Antibody Fv designs against an NlpC/P60 domain-containing protein

Target, a metagenomic NlpC/P60 protein, possibly one domain of it: MGNEDLRFTAIEIAWKTYGLPYIWGGDDAVQGFDCSGLVVEVLKSVGLLPDGDWTAAGLWTRFESKQVFQAKPGCLVFWETSAGYVRHVEICIGDGLSIGASGGGRNVKSRADAIAHNAFVKIRPIGGRGHVKGYLDPFKEV

Starting Fv: VH: EVQLVQSGAEVKKPGASVKVSCKASGYTFTTDNIHWVRQAPGQGLEWMGRIHPKSGNTNYAQKFQGRVTMTRDTSISTAYMELSRLRSDDTAVYYCARLDLIYWGQGTLVTVSS VL: QSVLTQPPSVSEAPRQRVTISCSGSSSNDNIVNVHWYQQLPGKAPKLLIYYYTQRPAGVSDRFSGSKSGTSASLAISGLQSEDEADYYCAALDRSLEIHVFGGGTKLTVL

Backbone model:
Amino acid sequence: MGNEDLRFTAIEIAWKTYGLPYIWGGDDAVQGFDCSGLVVEVLKSVGLLPDGDWTAAGLWTRFESKQVFQAKPGCLVFWETSAGYVRHVEICIGDGLSIGASGGGRNVKSRADAIAHNAFVKIRPIGGRGHVKGYLDPFKEV
Amino acid sequence: EVQLVQSGAEVKKPGASVKVSCKASGYTFTTDNIHWVRQAPGQGLEWMGRIHPKSGNTNYAQKFQGRVTMTRDTSISTAYMELSRLRSDDTAVYYCARLDLIYWGQGTLVTVSS
Amino acid sequence: QSVLTQPPSVSEAPRQRVTISCSGSSSNDNIVNVHWYQQLPGKAPKLLIYYYTQRPAGVSDRFSGSKSGTSASLAISGLQSEDEADYYCAALDRSLEIHVFGGGTKLTVL
Repeated sequence: MGNEDLRFTAIEIAWKTYGLPYIWGGDDAVQGFDCSGLVVEVLKSVGLLPDGDWTAAGLWTRFESKQVFQAKPGCLVFWETSAGYVRHVEICIGDGLSIGASGGGRNVKSRADAIAHNAFVKIRPIGGRGHVKGYLDPFKEV
Repeated sequence: EVQLVQSGAEVKKPGASVKVSCKASGYTFTTDNIHWVRQAPGQGLEWMGRIHPKSGNTNYAQKFQGRVTMTRDTSISTAYMELSRLRSDDTAVYYCARLDLIYWGQGTLVTVSS
Repeated sequence: QSVLTQPPSVSEAPRQRVTISCSGSSSNDNIVNVHWYQQLPGKAPKLLIYYYTQRPAGVSDRFSGSKSGTSASLAISGLQSEDEADYYCAALDRSLEIHVFGGGTKLTVL
């Protein structure tokens, strides 16, 4: 039976955040891109991530054994710099789309900042947004 | 399990080159950088550079630019570090590491002496 | 040129707590992704803490990490003689895309 019920729940939780302002946290703001906070909150809500301060690179490290090669719903998609360093993470929702927080840069630290900088949870195509490092499936049975 | 297994100890003379190998297993070799780090006797840890196995792109610490070459063979999941024009202060344990320096090989002692 | 600064040595009595700091220059916001390593005499470095706070399986919960601004700290509680070692931090300079180690801290348990 695996974690398929949790996968569905996580995707529903992520969808419920669509269009909400999002406040940056942690050290995943390389080049002012989105934080990992949405992914962290979703994964904690379904019990797949313990408490702690998590970065996108930390999430890659945590789930490295669960690599997959397709953008399956519930997977995490990671983007990298040209040097291969993790710079951003979102949740795949199917059909080549992902959901994640974007906008505003690393100075978005409050709700007012998020509104002022258009830092919202968005759904976007995975393609055309820089170099994809890979996909990790937190729900994959090892 | 993730493993990085390095080639055995080497003894070299000044002016020679050494090539250390690092064979990876337990993960998809092409997804993250392989780094090289050394530690001379009684000294601290020193980052030498990294290679991205998929592209072959490298970045070397300035100190080693011109003497170090990092390569890989993706068909056997192996990374290599070659250090040329060896001198006695290159005597050190050389480590490979992956995943932002999280997983390390066992180390390779290179001794440079006449 | 990126630099990570650690105190060269720290000491404390058995069963007490010690902290070791790791910081980049005050003007360098590019130091990220701090890891901590323990090196016992004659041994290879061992990962204690990754990404500031995360402890690998098999590492005692007497070891903990924290972050404050651009600085990171390693804390060791319940000090034992076996904790005498060199401790290193490492980080990524994200603008130069290079890795840097701190100079190491020798811990003595008195």

The site spanned a helical face (A57, G58, W60, T61), strand residues E80 and K133, and loops carrying W54, T55, E64, Q67 and T81 to Y85. Antibody residues are marked HC (heavy chain) or LC (light chain) and numbered sequentially along each chain; unmarked residues are the target's. All structures and binding outcomes were computer predictions, not measurements.

The first design, LC L92→V + LC H99→M, changed two CDR-L3 residues that packed against Y85, the histidine also hydrogen bonding to it. Predicted binding was far weaker than for the starting Fv. No reliable pose emerged, possibly because valine has less reach and methionine cannot replace the histidine's hydrogen bond.

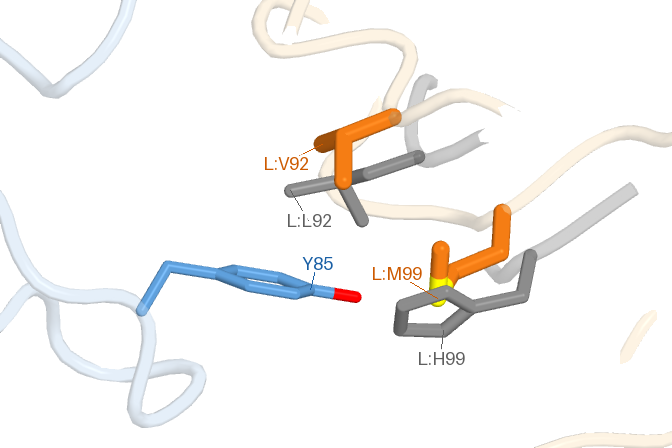
LC L92→V + LC H99→M beside Y85, with old side chains gray, new ones orange and target residues blue. In every panel, a dashed line is a polar contact in that particular model; some don't hold up in repeat predictions, and the text doesn't count them.

Next came HC T31→Y + LC Y52→N + LC Q54→N. The CDR-H1 threonine hydrogen bonded to K133 through its backbone; in CDR-L2, the tyrosine had no lasting contact and the glutamine lay against W54. Together the changes raised predicted affinity, giving a new running best. HC Y31 kept the backbone bond, packed against W60, Q67, F69 and G134, and hydrogen bonded to the V68 backbone. LC N54 stayed on W54, LC N52 made no lasting contact, and HC D32 and HC H52 gained hydrogen bonds to W60 and E80. The ring plausibly covered surface that threonine could not reach, though its contribution was not isolated.

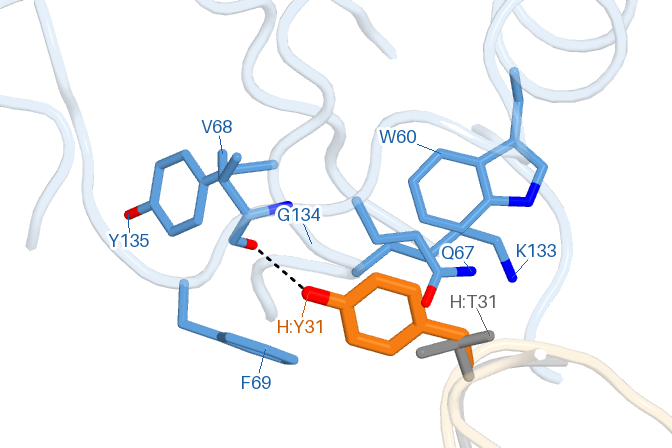
HC T31→Y among W60, Q67, V68, F69 and K133.

HC L99→Y + LC L92→F put aromatics in place of leucines that rested on T61 and E64, and on Y85, respectively. This variant was predicted to bind far less favorably than the running best. It had no dependable pose; either ring may have been too bulky.

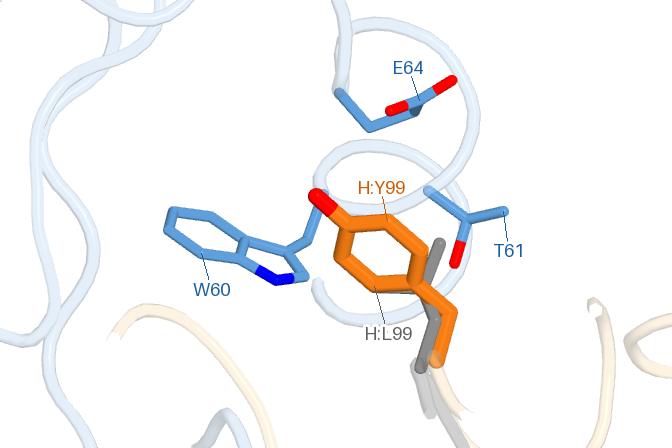
HC L99→Y beside W60, T61 and E64.

HC S55→P + HC R98→Y + LC N33→E replaced a serine grazing S82, an arginine salt bridged to E64, and an asparagine brushing T55 and A57. The modelled interaction was greatly weakened, with no settled pose. Losing the charge pair was one plausible cause, alongside a constrained CDR-H2 backbone and the added acid.

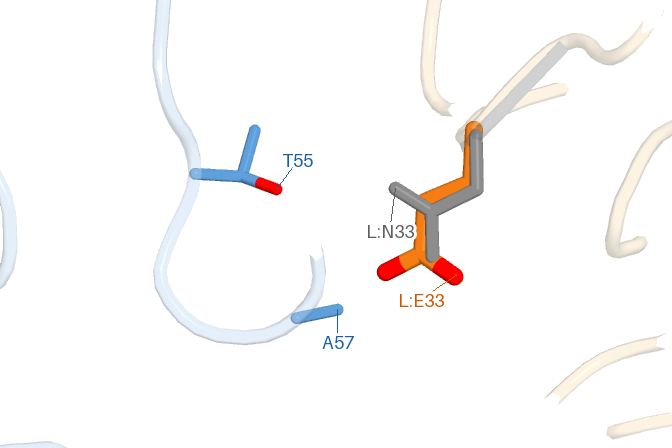
LC N33→E near T55 and A57, with the variant laid onto the earlier pose.

LC N54→Q restored the original glutamine where asparagine packed against W54. This appeared to leave predicted affinity lower, so asparagine stayed. Glutamine also lay against W54, while HC H35 gained packing on Y85 and HC Y31 lost G134. The shorter amide seemed to fit better, though the contacts did not explain why.

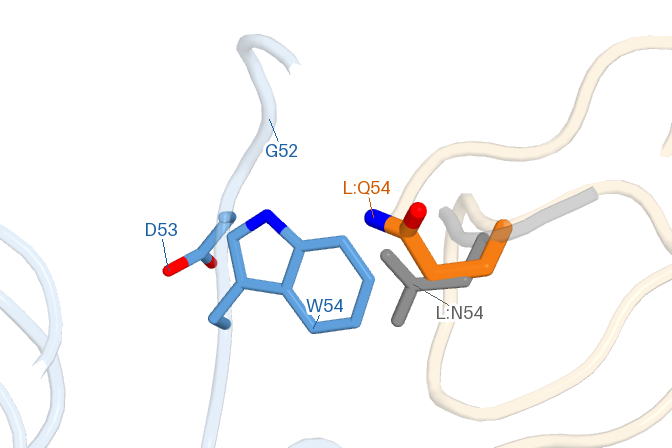
LC N54→Q beside G52, D53 and W54.

HC H52→Y changed a CDR-H2 histidine that hydrogen bonded to E80 and packed on G84. With it in place, predicted binding was stronger, and this became the running best. Tyrosine kept the hydrogen bond and packed against E80, A83 and G84. Its larger ring probably covered the loop better while still offering the carboxylate a donor, outweighing lost contacts, including those of HC Y31 with V68 and G134.

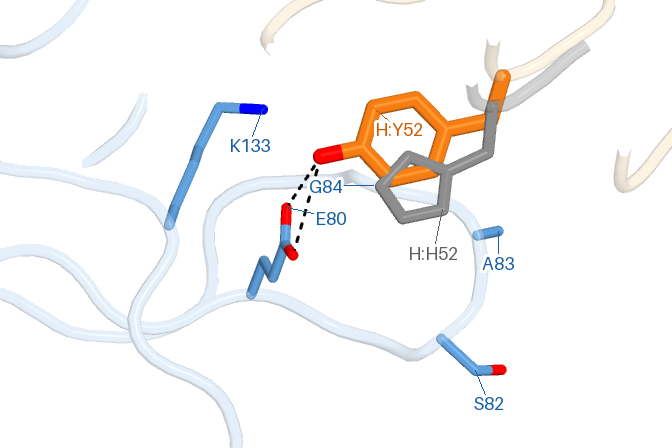
HC H52→Y beside E80, S82, A83 and G84.

HC Y52→F + LC T53→V removed hydroxyls from residues that hydrogen bonded to E80 and the D53 backbone, respectively. Against the running best, the pair sharply lowered predicted affinity. No reliable pose remained. Both replacements roughly preserved shape, which suggested that at least one hydroxyl mattered.

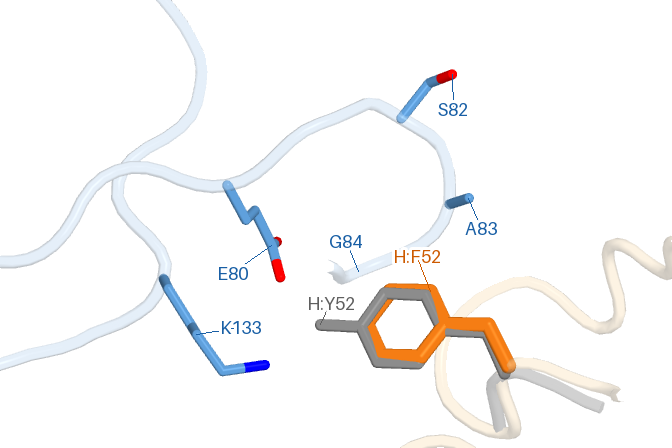
HC Y52→F beside E80, A83 and G84.

HC L99→S + HC I102→Y + LC V32→A altered two CDR-H3 residues on T61, the leucine also touching E64, and a valine without lasting contact. The variant was computed to bind much less favorably. Serine only grazed E64, tyrosine packed on T61, and alanine stayed clear. HC D32 engaged W60 and K133 but sat near the like-charged E64; LC Y51 lost T61, and LC E97 its bond to T81. Poorer packing around T61 was a likely contributor.

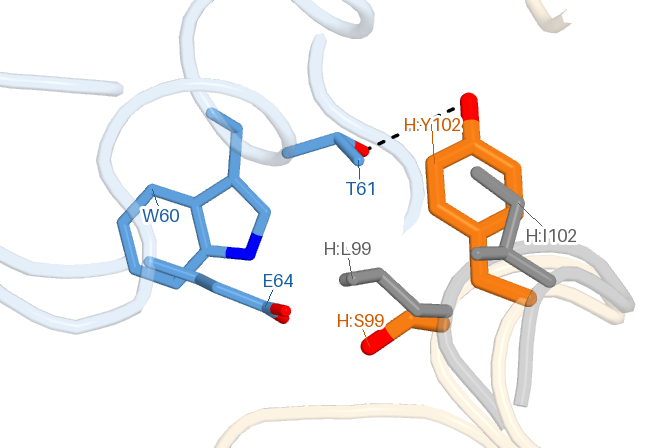
HC L99→S + HC I102→Y near W60, T61 and E64.

HC R50→W + HC Y52→T replaced an arginine lying against A83 and the tyrosine spanning E80, A83 and G84. The predicted interaction was much weakened. Tryptophan kept A83 and hydrogen bonded to Y85, but threonine scarcely reached A83, and LC Y51 lost its bond to T61. Threonine was probably too short to engage E80.

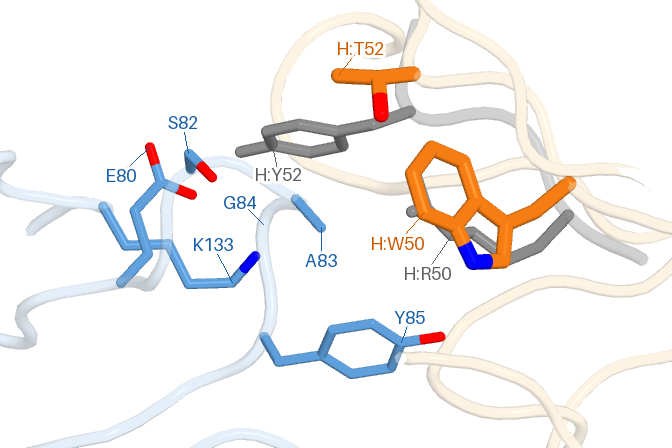
HC R50→W + HC Y52→T near E80, A83, G84 and Y85.

LC Y51→M changed the CDR-L2 tyrosine that covered A57, G58 and T61 and hydrogen bonded to T61. This alone seemed to leave predicted affinity far lower. No dependable pose formed, suggesting that this binding mode needed the flat ring, its hydroxyl or both.

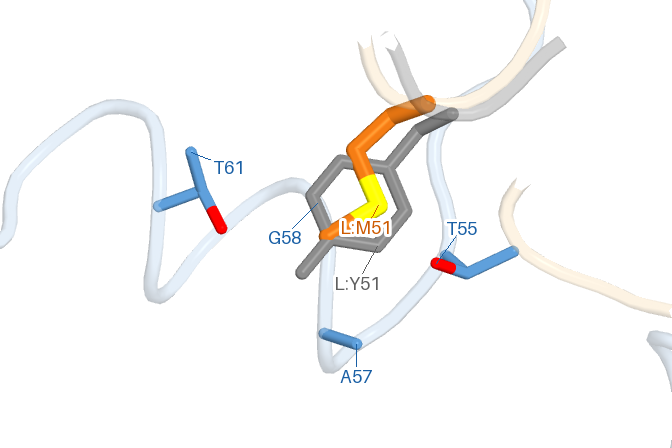
LC Y51→M near T55, A57, G58 and T61.

HC R50→V + LC Y51→I replaced that same tyrosine and the arginine on A83. With both in place, predicted binding was about the same as for the running best, which was retained. The pose changed, however: isoleucine packed against L97, I123, R124 and P125, and valine had no lasting contact. The tie therefore did not show that isoleucine could substitute on the helix.

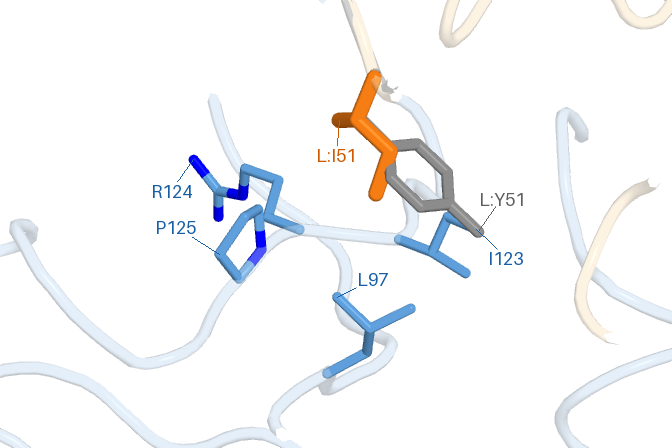
LC Y51→I near L97, I123, R124 and P125, with the old binder laid onto the new pose.

HC N33→D + LC R94→I changed an asparagine hydrogen bonded to the A83 backbone and an arginine near the like-charged R106. Predicted affinity fell far below baseline, with no settled pose. Aspartate cannot donate to a backbone carbonyl, which may have outweighed any relief of repulsion.

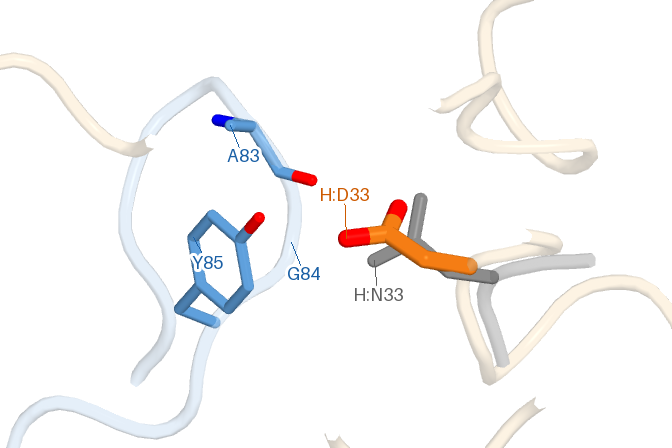
HC N33→D beside A83, G84 and Y85.

LC R94→A + LC E97→F replaced that arginine and a glutamate that hydrogen bonded to T81 and packed on Y85. The variant was predicted to bind less favorably than the running best. It took a different pose, with alanine on G19 and phenylalanine on K16, perhaps because the glutamate had helped anchor CDR-L3.

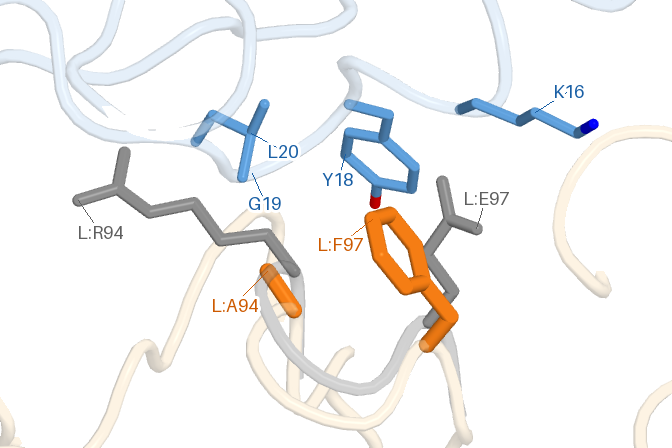
LC R94→A + LC E97→F near K16, Y18, G19 and L20, with the old binder laid onto the new pose.

HC T28→N + HC N33→S + HC Y52→H changed residues hydrogen bonded to Q67, the A83 backbone and E80, respectively. The modelled interaction was greatly weakened. Serine and histidine kept their bonds, but asparagine only brushed Q67. Despite new contacts with Y85 and E64, LC Y51 lost T61 and HC L99 lost E64. These losses probably compounded the return to histidine, already the less favored residue there.

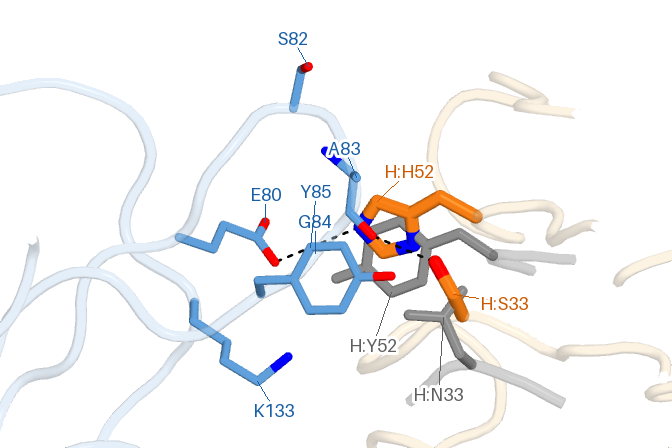
HC N33→S + HC Y52→H near E80, A83, G84 and Y85.

LC N30→I + LC Y50→S replaced a CDR-L1 asparagine without lasting contact and a framework tyrosine packed on T61. The pair appeared to leave predicted affinity higher and was carried forward. Neither new residue held a contact, but LC N33 gained a hydrogen bond to T55. Removing bulk may have let the light chain settle, though neither change was tested alone.

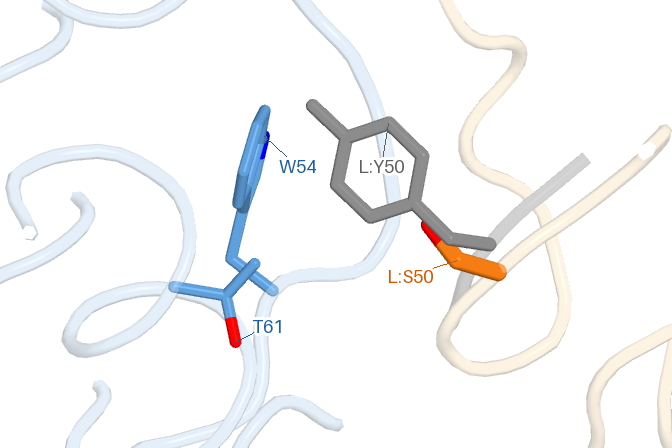
LC Y50→S near W54 and T61.

That design was the overall best, with a confidently modelled interface and far better predicted binding than the start. It carried HC T31→Y + HC H52→Y + LC N30→I + LC Y50→S + LC Y52→N + LC Q54→N.

Final Fv: VH: EVQLVQSGAEVKKPGASVKVSCKASGYTFTYDNIHWVRQAPGQGLEWMGRIYPKSGNTNYAQKFQGRVTMTRDTSISTAYMELSRLRSDDTAVYYCARLDLIYWGQGTLVTVSS VL: QSVLTQPPSVSEAPRQRVTISCSGSSSNDIIVNVHWYQQLPGKAPKLLISYNTNRPAGVSDRFSGSKSGTSASLAISGLQSEDEADYYCAALDRSLEIHVFGGGTKLTVL

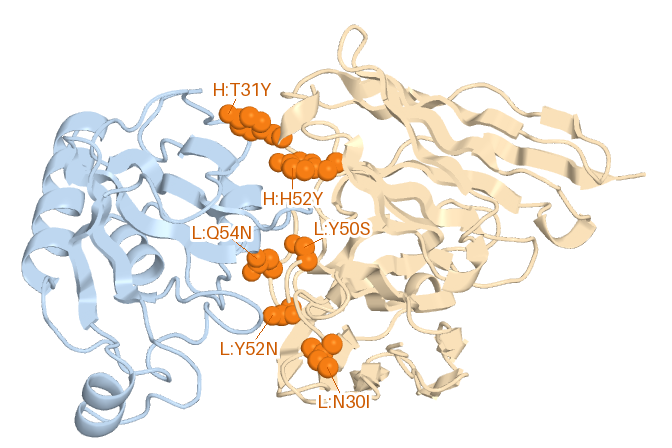
The final complex, target pale blue and binder pale orange, with side chains that differ from the start as orange spheres.

The predictions favored tyrosines that combined packing with hydrogen bonding: LC Y51 on the helix at T61 and HC Y52 on E80, A83 and G84. They also preferred the short amide of LC N54 against W54. Single changes supported these three choices. Combined changes favored an aromatic at HC 31 against W60 and Q67, a medium aliphatic at HC 99 on T61, and a small residue at LC 50. They also favored keeping the HC R98 salt bridge to E64, the hydrogen bonds from HC T28 to Q67 and HC N33 to A83, and LC L92, LC E97 and LC H99 around Y85. The predictions argued against stripping these polar partners, resizing the leucines, or introducing acids at HC 33 or LC 33, although each of those combined changes shared the blame with others.